# Editing a minibinder against an ArsR-type helix-turn-helix protein

The target was a bacterial HTH arsR-type domain-containing protein, and the starting design was a 91-residue minibinder. Nothing here was measured: the structures were predicted, and every binding outcome was inferred from them.

Target sequence: MKSLLHPSLDTITVEQVLYALSEPTRLAIFKQLYACQQERNCSFFSDLGQKNNLSHHFKILRESGIIHVRIEGRQRFISLRQAELDKKFSGLLIAIYKNS

Starting binder sequence: QFSLEYQGEDLAEEIRFYADDEPEIELIRSGNVIDVTAIATMSEKDADDIEKIAKMYADPNYRVTGTRTSEPLSGGLSRVTFNIRIIDLNQ

A model of the two together, with the target as the first chain:
């Protein structure tokens, strides 16, 4: 089972985080993950856009260090890398969540 | 930074994700180009989605071109052959 590339916390910049969350669909994915505080099958987000567009958005979120994608068989499970991001960027995620 | 080989492997993983079978995938790097050749079983809708995903790899750093052919199978599926080229514009 192949795992996807996730950047190490040391390489994640605030510019990358802000870029990733500047798009409405990606911001919506973030907000739902922040609110639910748990892992979700990628199909949970199907109402936010077409499958190919969502795959692209998940790639950007993953490569920017915001989400973790776990592959299990033919399923992908999405979670927020919140503990790591809160450690590196104190107060950033809650500020974005509350003001959006 | 993500390498050209990473971009090819990432596309290959999307093809595996969409495929109903174990696809045959070959990646060939030559200079600033990686060619992704794949044979997979999927619906024509899913094949369309793969082409759209591949084009989204075309950001300021990459150009993506490619072709696709399909052989209809039963059950709304096709045997799809992808030939996709990702070109690193920054050399």
């Amino acid at each position: 089972m192949k795992s996807l590339l996730h950047p190490s916390l040391d390489t994640i910049t605030v510019e990358q985080v802000l870029y990733a969350l500047s798009e409405p669909t990606r911001l919506a994915i973030f907000k739902q993950l922040y609110a639910c505080q748990q892992e979700r099958n990628c199909s949970f987000f199907s109402d936010l856009g077409q499958k190919n567009n969502l795959s692209h958005h998940f790639k950007i979120l993953r490569e920017s260090g915001i989400i973790h994608v776990r592959i299990e068989g033919r399923q992908r499970f999405i979670s927020l890398r919140q503990a790591e991001l809160d450690k590196k960027f104190s107060g950033l995620l809650i500020a974005i969540y509350k003001n959006s | 930074q993500f390498s050209l080989e990473y971009q090819g492997e990432d596309l290959a993983e999307e093809i595996r994700f969409y495929a109903d079978d174990e696809p045959e995938i070959e990646l060939i790097r030559s200079g600033n180009v990686i060619d992704v050749t794949a044979i997979a079983t999927m619906s024509e809708k899913d094949a369309d989605d793969i082409e759209k995903i591949a084009k989204m790899y075309a950001d300021p750093n990459y150009r993506v071109t490619g072709t696709r052919t399909s052989e209809p199978l039963s059950g709304g599926l096709s045997r799809v052959t992808f030939n996709i080229r990702i070109i690193d514009l920054n050399q």

The binder met the target mainly through two helices. At the start of the first, binder Y6 and the nearby loop residue F2 rested against target L5 and E63. Farther along, binder D10 formed salt bridges with target K59 and R62, and binder E13 and E14 with target R76. Binder F17 lay against target R74 and R76, and the following loop also reached that R74. The binder's second helix set D49, K52, I53, M56 and Y57 along the target helix bearing N52, N53, S55, H56 and K59.

Each candidate below was made by editing the running best binder, initially the starting design, and was compared with it.

## 1. E14N

As a result of E14N, predicted affinity toward the target fell. Binder E14 had formed a salt bridge with target R76, whereas the asparagine candidate could not be placed reliably on the target. A shorter, neutral amide probably made a poor substitute for that charge pair. The edit was dropped.

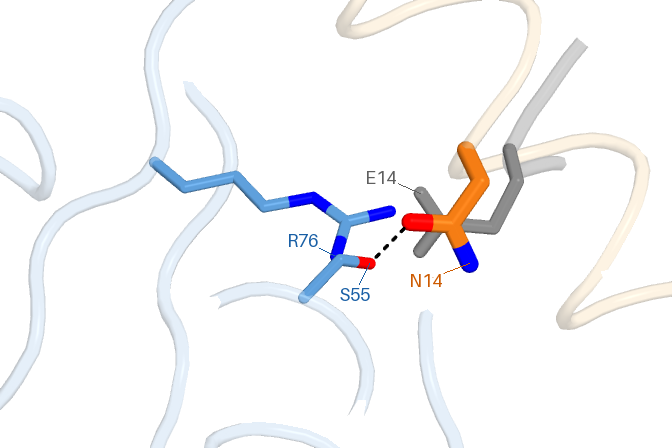
E14N beside target S55 and R76, with the old side chain in gray, the new one in orange and target residues in blue. The close-ups each come from a single predicted structure, whose polar contacts are dashed; the description keeps to bonds found in a majority of the models.

## 2. M56F

Swapping in M56F left the design a much stronger predicted binder. On the second helix, methionine had touched target N53 and H56; phenylalanine lay against that H56. Elsewhere, binder Y18 gained a hydrogen bond to target S55, and binder D46 a salt bridge with target K51. A flat, rigid ring may suit the histidine better than a flexible chain does. This became the running best.

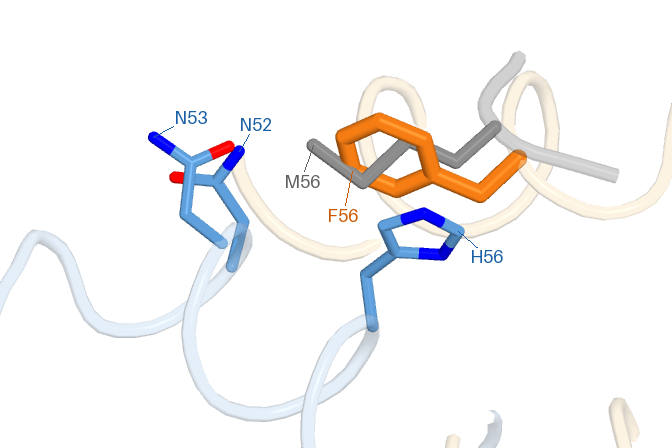
M56F with target N52, N53 and H56.

## 3. D10W and F17N

With D10W and F17N made, predicted recognition of the target deteriorated sharply. Binder D10 had paired with target K59 and R62, and binder F17 had leaned on target R76. No dependable arrangement emerged afterward. Losing either the charge or the ring could have been responsible, and neither edit was kept.

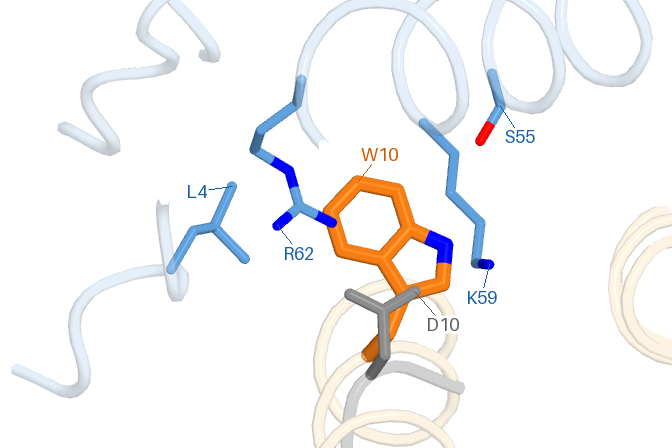
D10W among target L4, S55, K59 and R62.

## 4. D10Q and E13Y

As a result of D10Q and E13Y, much predicted affinity was lost. Glutamine removed the charge facing target K59 and R62. Tyrosine replaced a glutamate that had touched target L4 and I71 and made a backbone hydrogen bond with target R76. The new complex was too uncertain to apportion blame, and both edits were discarded.

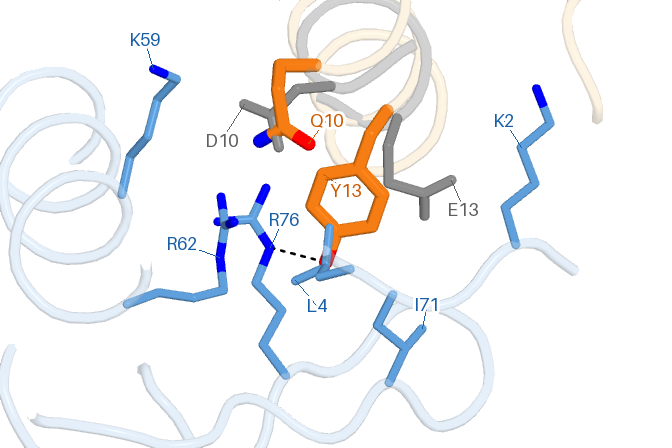
E13Y and D10Q near target L4, K59, R62, I71 and R76.

## 5. D20K and D59N

Swapping in D20K and D59N gave a stronger predicted binder. Both sat in loops: binder position 20 only grazed target R74 before and after, and binder position 59 had no lasting contact. Binder E14 gained a hydrogen bond to target S55, but the edited residues' own contacts did not explain the improvement. The pair joined M56F in the running best.

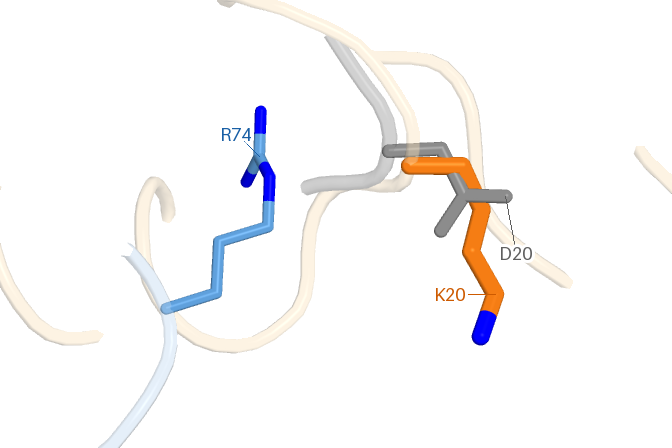
D20K next to target R74.

## 6. E14D, Y18F and I34V

When E14D, Y18F and I34V were made, predicted recognition continued essentially unaltered. Aspartate preserved the links to target S55 and R76, suggesting that charge mattered more than length at binder position 14. Binder F18 still touched target K51 but lacked tyrosine's hydrogen bond to target S55, while binder Y6 gained one to target K59. Binder position 34, in a strand, stayed out of the interface. None was carried forward.

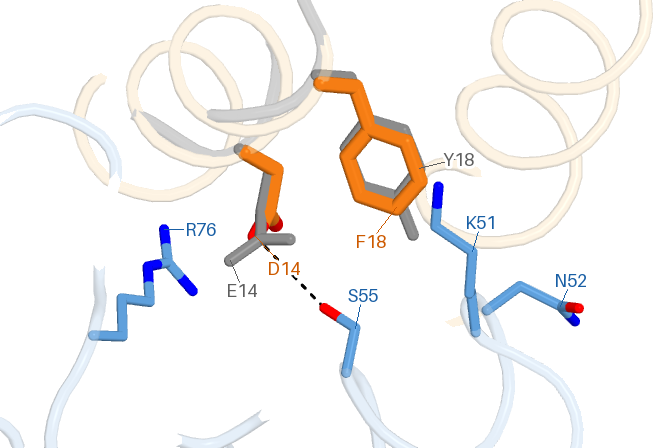
E14D and Y18F with target K51, N52, S55 and R76.

## 7. D49A and I53K

As a result of D49A and I53K, predicted affinity dropped steeply. Both original residues had rested on target N52, with binder I53 also touching target S55, and the candidate found no convincing fit. Lysine may have been costly to bury where isoleucine had sat, although its effect was not separated from alanine's. The running best stood.

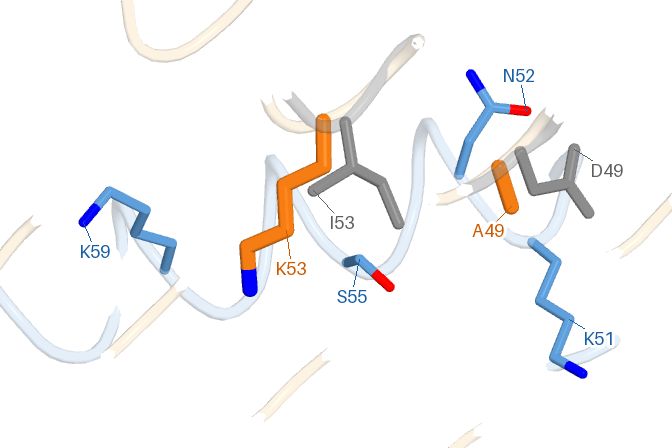
I53K and D49A laid onto the earlier design's pose, with target K51, N52, S55 and K59.

## 8. E22R, D49Y and K52Q

Swapping in E22R, D49Y and K52Q left a much weaker predicted binder. Binder Y49 kept contact with target N52 and added target K51, while binder Q52 added a hydrogen bond to that same asparagine. However, binder position 22 lost its faint contact with target R74, and the bridge from binder D46 to target K51 disappeared. These mixed changes did not clearly explain so large a loss. All three edits were dropped.

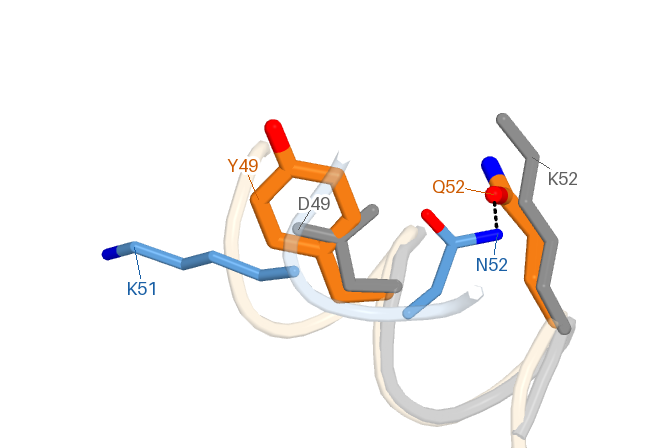
D49Y and K52Q beside target K51 and N52.

## 9. D10Q

With D10Q made alone, predicted recognition deteriorated severely. Aspartate had bridged target K59 and R62, despite lying near the like-charged target E63; with glutamine, the binder's placement became uncertain. This single edit pointed to a need for the short, charged side chain, and could by itself account for the loss in candidate 4. Binder D10 stayed.

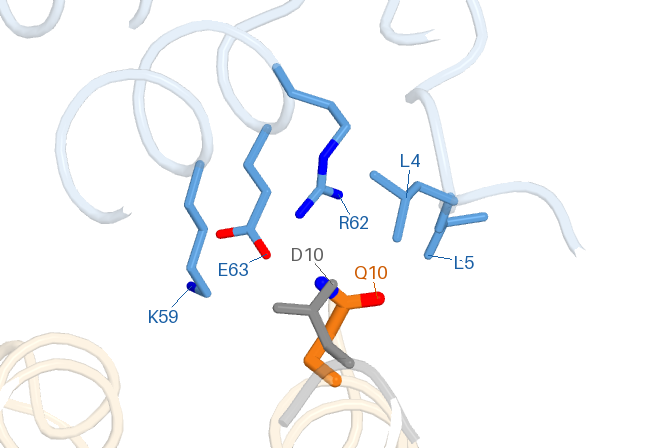
D10Q among target L4, L5, K59, R62 and E63.

## 10. Y57I

As a result of Y57I, modelled affinity declined. Tyrosine had lain against target K59, whereas isoleucine made no consistent contact. The links from binder E14 to target S55 and binder D46 to target K51 also vanished, though binder Y6 gained a hydrogen bond to target K59. Isoleucine probably lacked the ring's reach, and it was not kept.

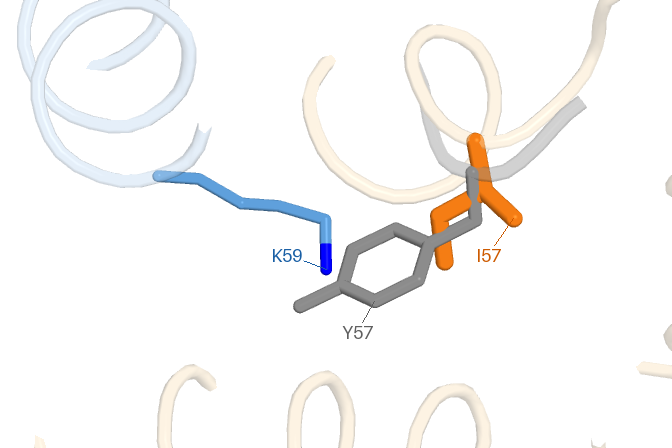
Y57I next to target K59.

## 11. F2V

Swapping in F2V produced a weaker predicted binder. Phenylalanine had covered target L5 and E63, but valine only brushed the leucine, and binder Y6 also lost its packing against target E63. The larger side chain seemed to hold this end of the interface together, so the running best retained F2.

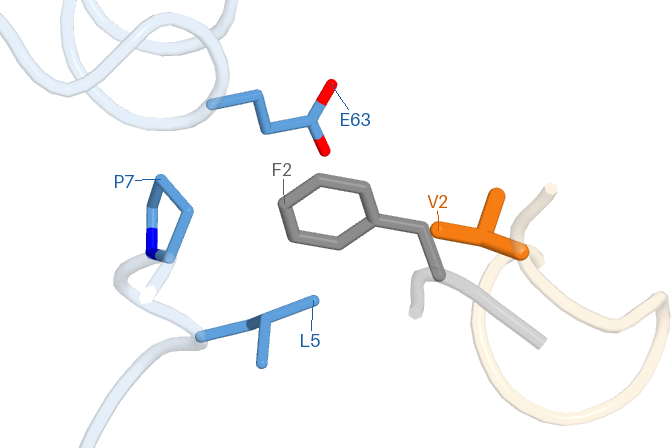
F2V with target L5, P7 and E63.

## 12. Y6L, E13Q and F17P

Once Y6L, E13Q and F17P were made, predicted recognition worsened greatly. Binder Y6 had hydrogen-bonded to target R62 and E63, binder E13 had touched target L4 and I71, and binder F17 had met target C42, R74 and R76. No trustworthy complex remained. Proline can disrupt a helix, but any of these first-helix edits could have contributed. All were discarded.

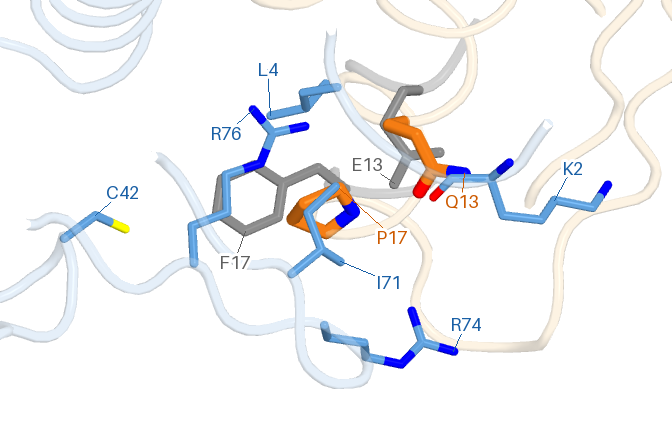
E13Q and F17P near target L4, C42, I71, R74 and R76.

## 13. F2E and F56L

As a result of F2E and F56L, computed affinity fell a long way. The two rings had occupied separate patches, binder F2 on target L5 and E63 and binder F56 on target N53 and H56. Without them, the binder could not be positioned with confidence. Lost packing was a plausible cause, perhaps compounded by repulsion between the new glutamate and target E63. Neither edit survived.

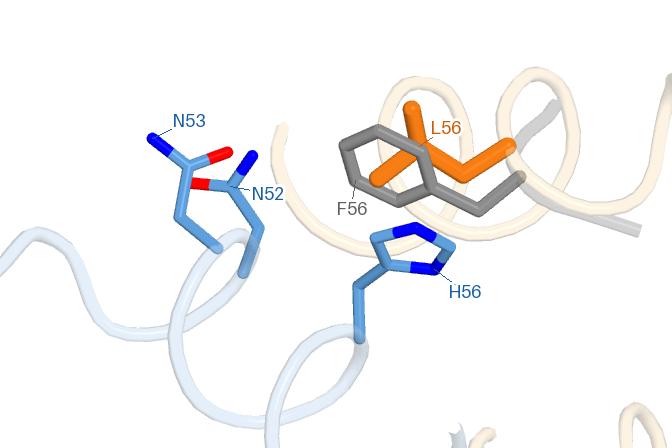
F56L beside target N52, N53 and H56.

## 14. D49E and F56Y

Swapping in D49E and F56Y left a predicted binder about as good as before. Binder E49 added hydrogen bonds to target N52, while binder Y56 kept the ring against target H56 and hydrogen-bonded to target N53. Binder E13, E14 and D46 each lost a polar contact, possibly offsetting those gains. The running best was unchanged.

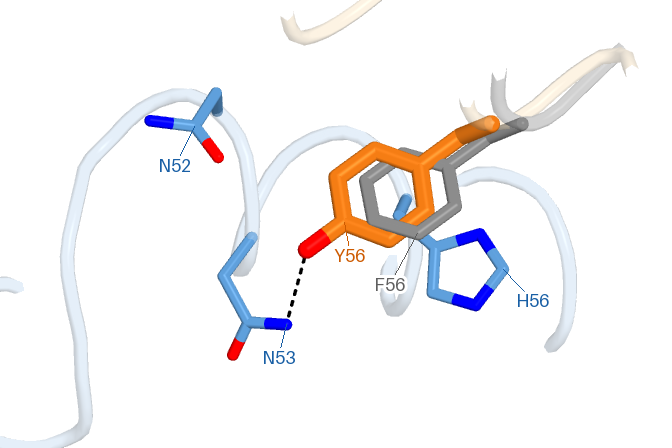
F56Y with target N52, N53 and H56.

## 15. R16P and F56V

With R16P and F56V made, predicted recognition deteriorated markedly. Binder position 16 went from skimming target R74 to making a backbone hydrogen bond with it, while binder V56 retained target H56 but lost target N53. Proline may have strained the first helix, and valine offered less surface than a ring; their effects were not separated. Both were dropped.

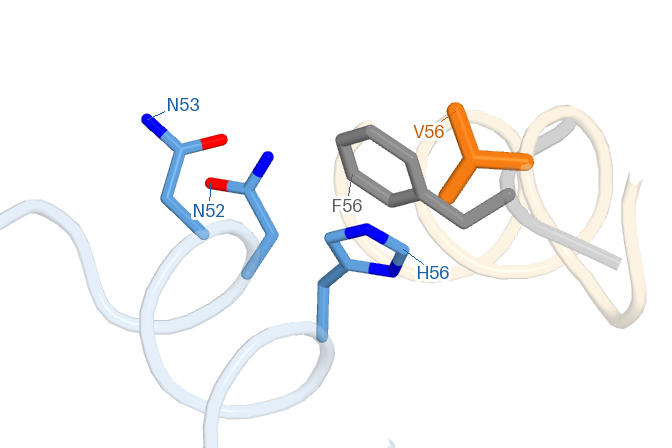
F56V near target N52, N53 and H56.

## 16. A19I and E22R

As a result of A19I and E22R, predicted affinity was neither appreciably gained nor lost. Binder position 19 kept its backbone hydrogen bond to target R74, which may explain its tolerance of a larger side chain. Binder position 22 lost only a marginal contact with that arginine. Elsewhere, binder D49 gained a hydrogen bond to target N52, while binder E13 and F17 lost some contacts. Neither edit was adopted.

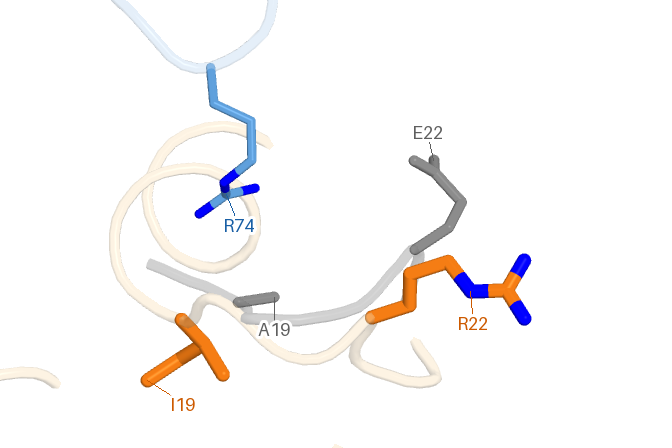
A19I and E22R beside target R74.

## 17. E14R and R16W

Swapping in E14R and R16W gave a far weaker predicted binder. Binder E14 had engaged target S55 and R76, whereas binder R16 had scarcely reached target R74. The candidate had no reliable placement. Putting a positive charge opposite target R76 was the likelier problem, consistent with E14N, although tryptophan could also have contributed. The running best stood.

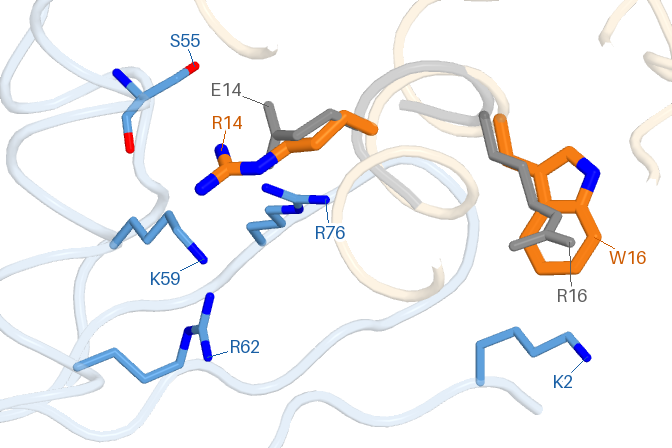
R16W and E14R laid onto the earlier design's pose, with target K2, S55, K59, R62 and R76.

## 18. F17N and Y18R

When F17N and Y18R were made, predicted recognition declined steeply. Binder F17 had lain against target C42, R74 and R76, and binder Y18 had touched target K51 and hydrogen-bonded to target S55. How the candidate would sit was unclear. Removing both rings probably cost packing, and arginine may have been repelled by target K51. Both edits were discarded.

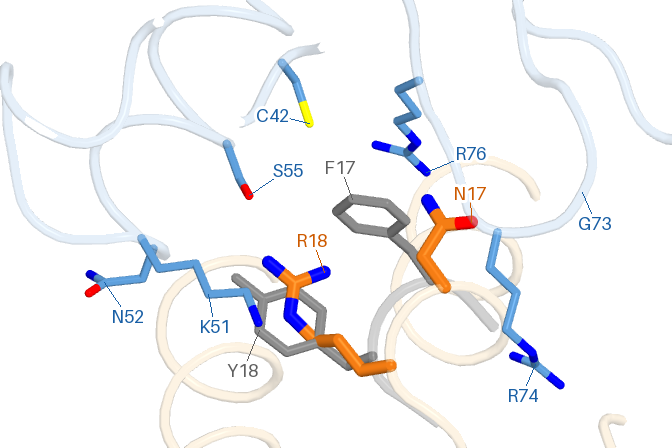
F17N and Y18R laid onto the earlier design's pose, with target C42, K51, S55, R74 and R76.

## 19. Q7E, P60E and V80T

As a result of Q7E, P60E and V80T, predicted affinity rose. At binder position 7, a hydrogen bond to target K59 became a salt bridge, despite the nearby negative charge of target E63. Binder positions 60 and 80 had no persistent target contact before or after, and binder K20 gained a backbone hydrogen bond to target R74. The new charge pair was a plausible contributor, but no candidate isolated it. All three edits entered the running best.

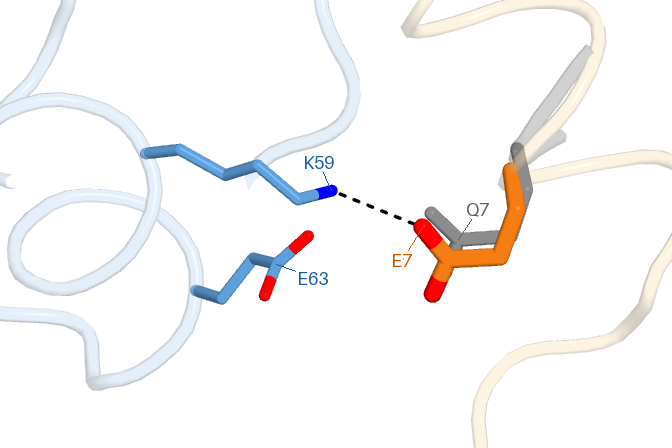
Q7E with target K59 and E63.

## The resulting design

Candidate 19 was the best overall, carrying Q7E, D20K, M56F, D59N, P60E and V80T. It was predicted to bind much better than the starting design, with a confidently modelled interface.

Final binder sequence: QFSLEYEGEDLAEEIRFYAKDEPEIELIRSGNVIDVTAIATMSEKDADDIEKIAKFYANENYRVTGTRTSEPLSGGLSRTTFNIRIIDLNQ

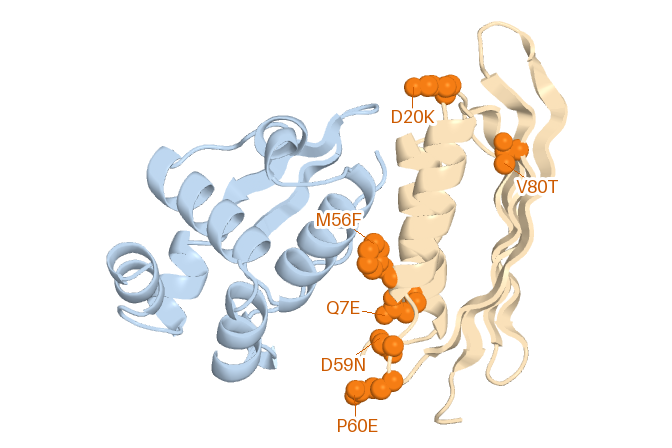
The whole final complex, with the target in pale blue, the binder in pale orange and side chains that differ from the start as orange spheres.

## What this target wanted from a binder

On the binder's first helix, the predictions favored acids facing the target's basic residues. The clearest case was binder D10 against target K59 and R62. Binder position 14 appeared to accept either glutamate or aspartate opposite target R76, while glutamate at binder position 7 was supported only as part of a group of edits.

The predictions also favored aromatic packing. Phenylalanine at binder position 56, against target H56, gave the largest gain, and tyrosine was tolerated there alongside D49E. Single edits supported binder F2 against target L5 and binder Y57 against target K59. Combined edits suggested, less directly, keeping binder Y6, E13, F17, I53 and a ring at position 18. The binder loop at positions 19 to 21 held target R74 through backbone hydrogen bonds, and accepted quite different side chains at 19 and 20.

The predictions disfavored neutralizing binder positions 10 or 14 and replacing the rings at 2, 56 or 57 with smaller aliphatic side chains, though the losses at 56 came with other edits. Proline in the first helix and positive charges at binder positions 14, 18 or 53 also looked worth avoiding, with the caveat that each was tried only in combination.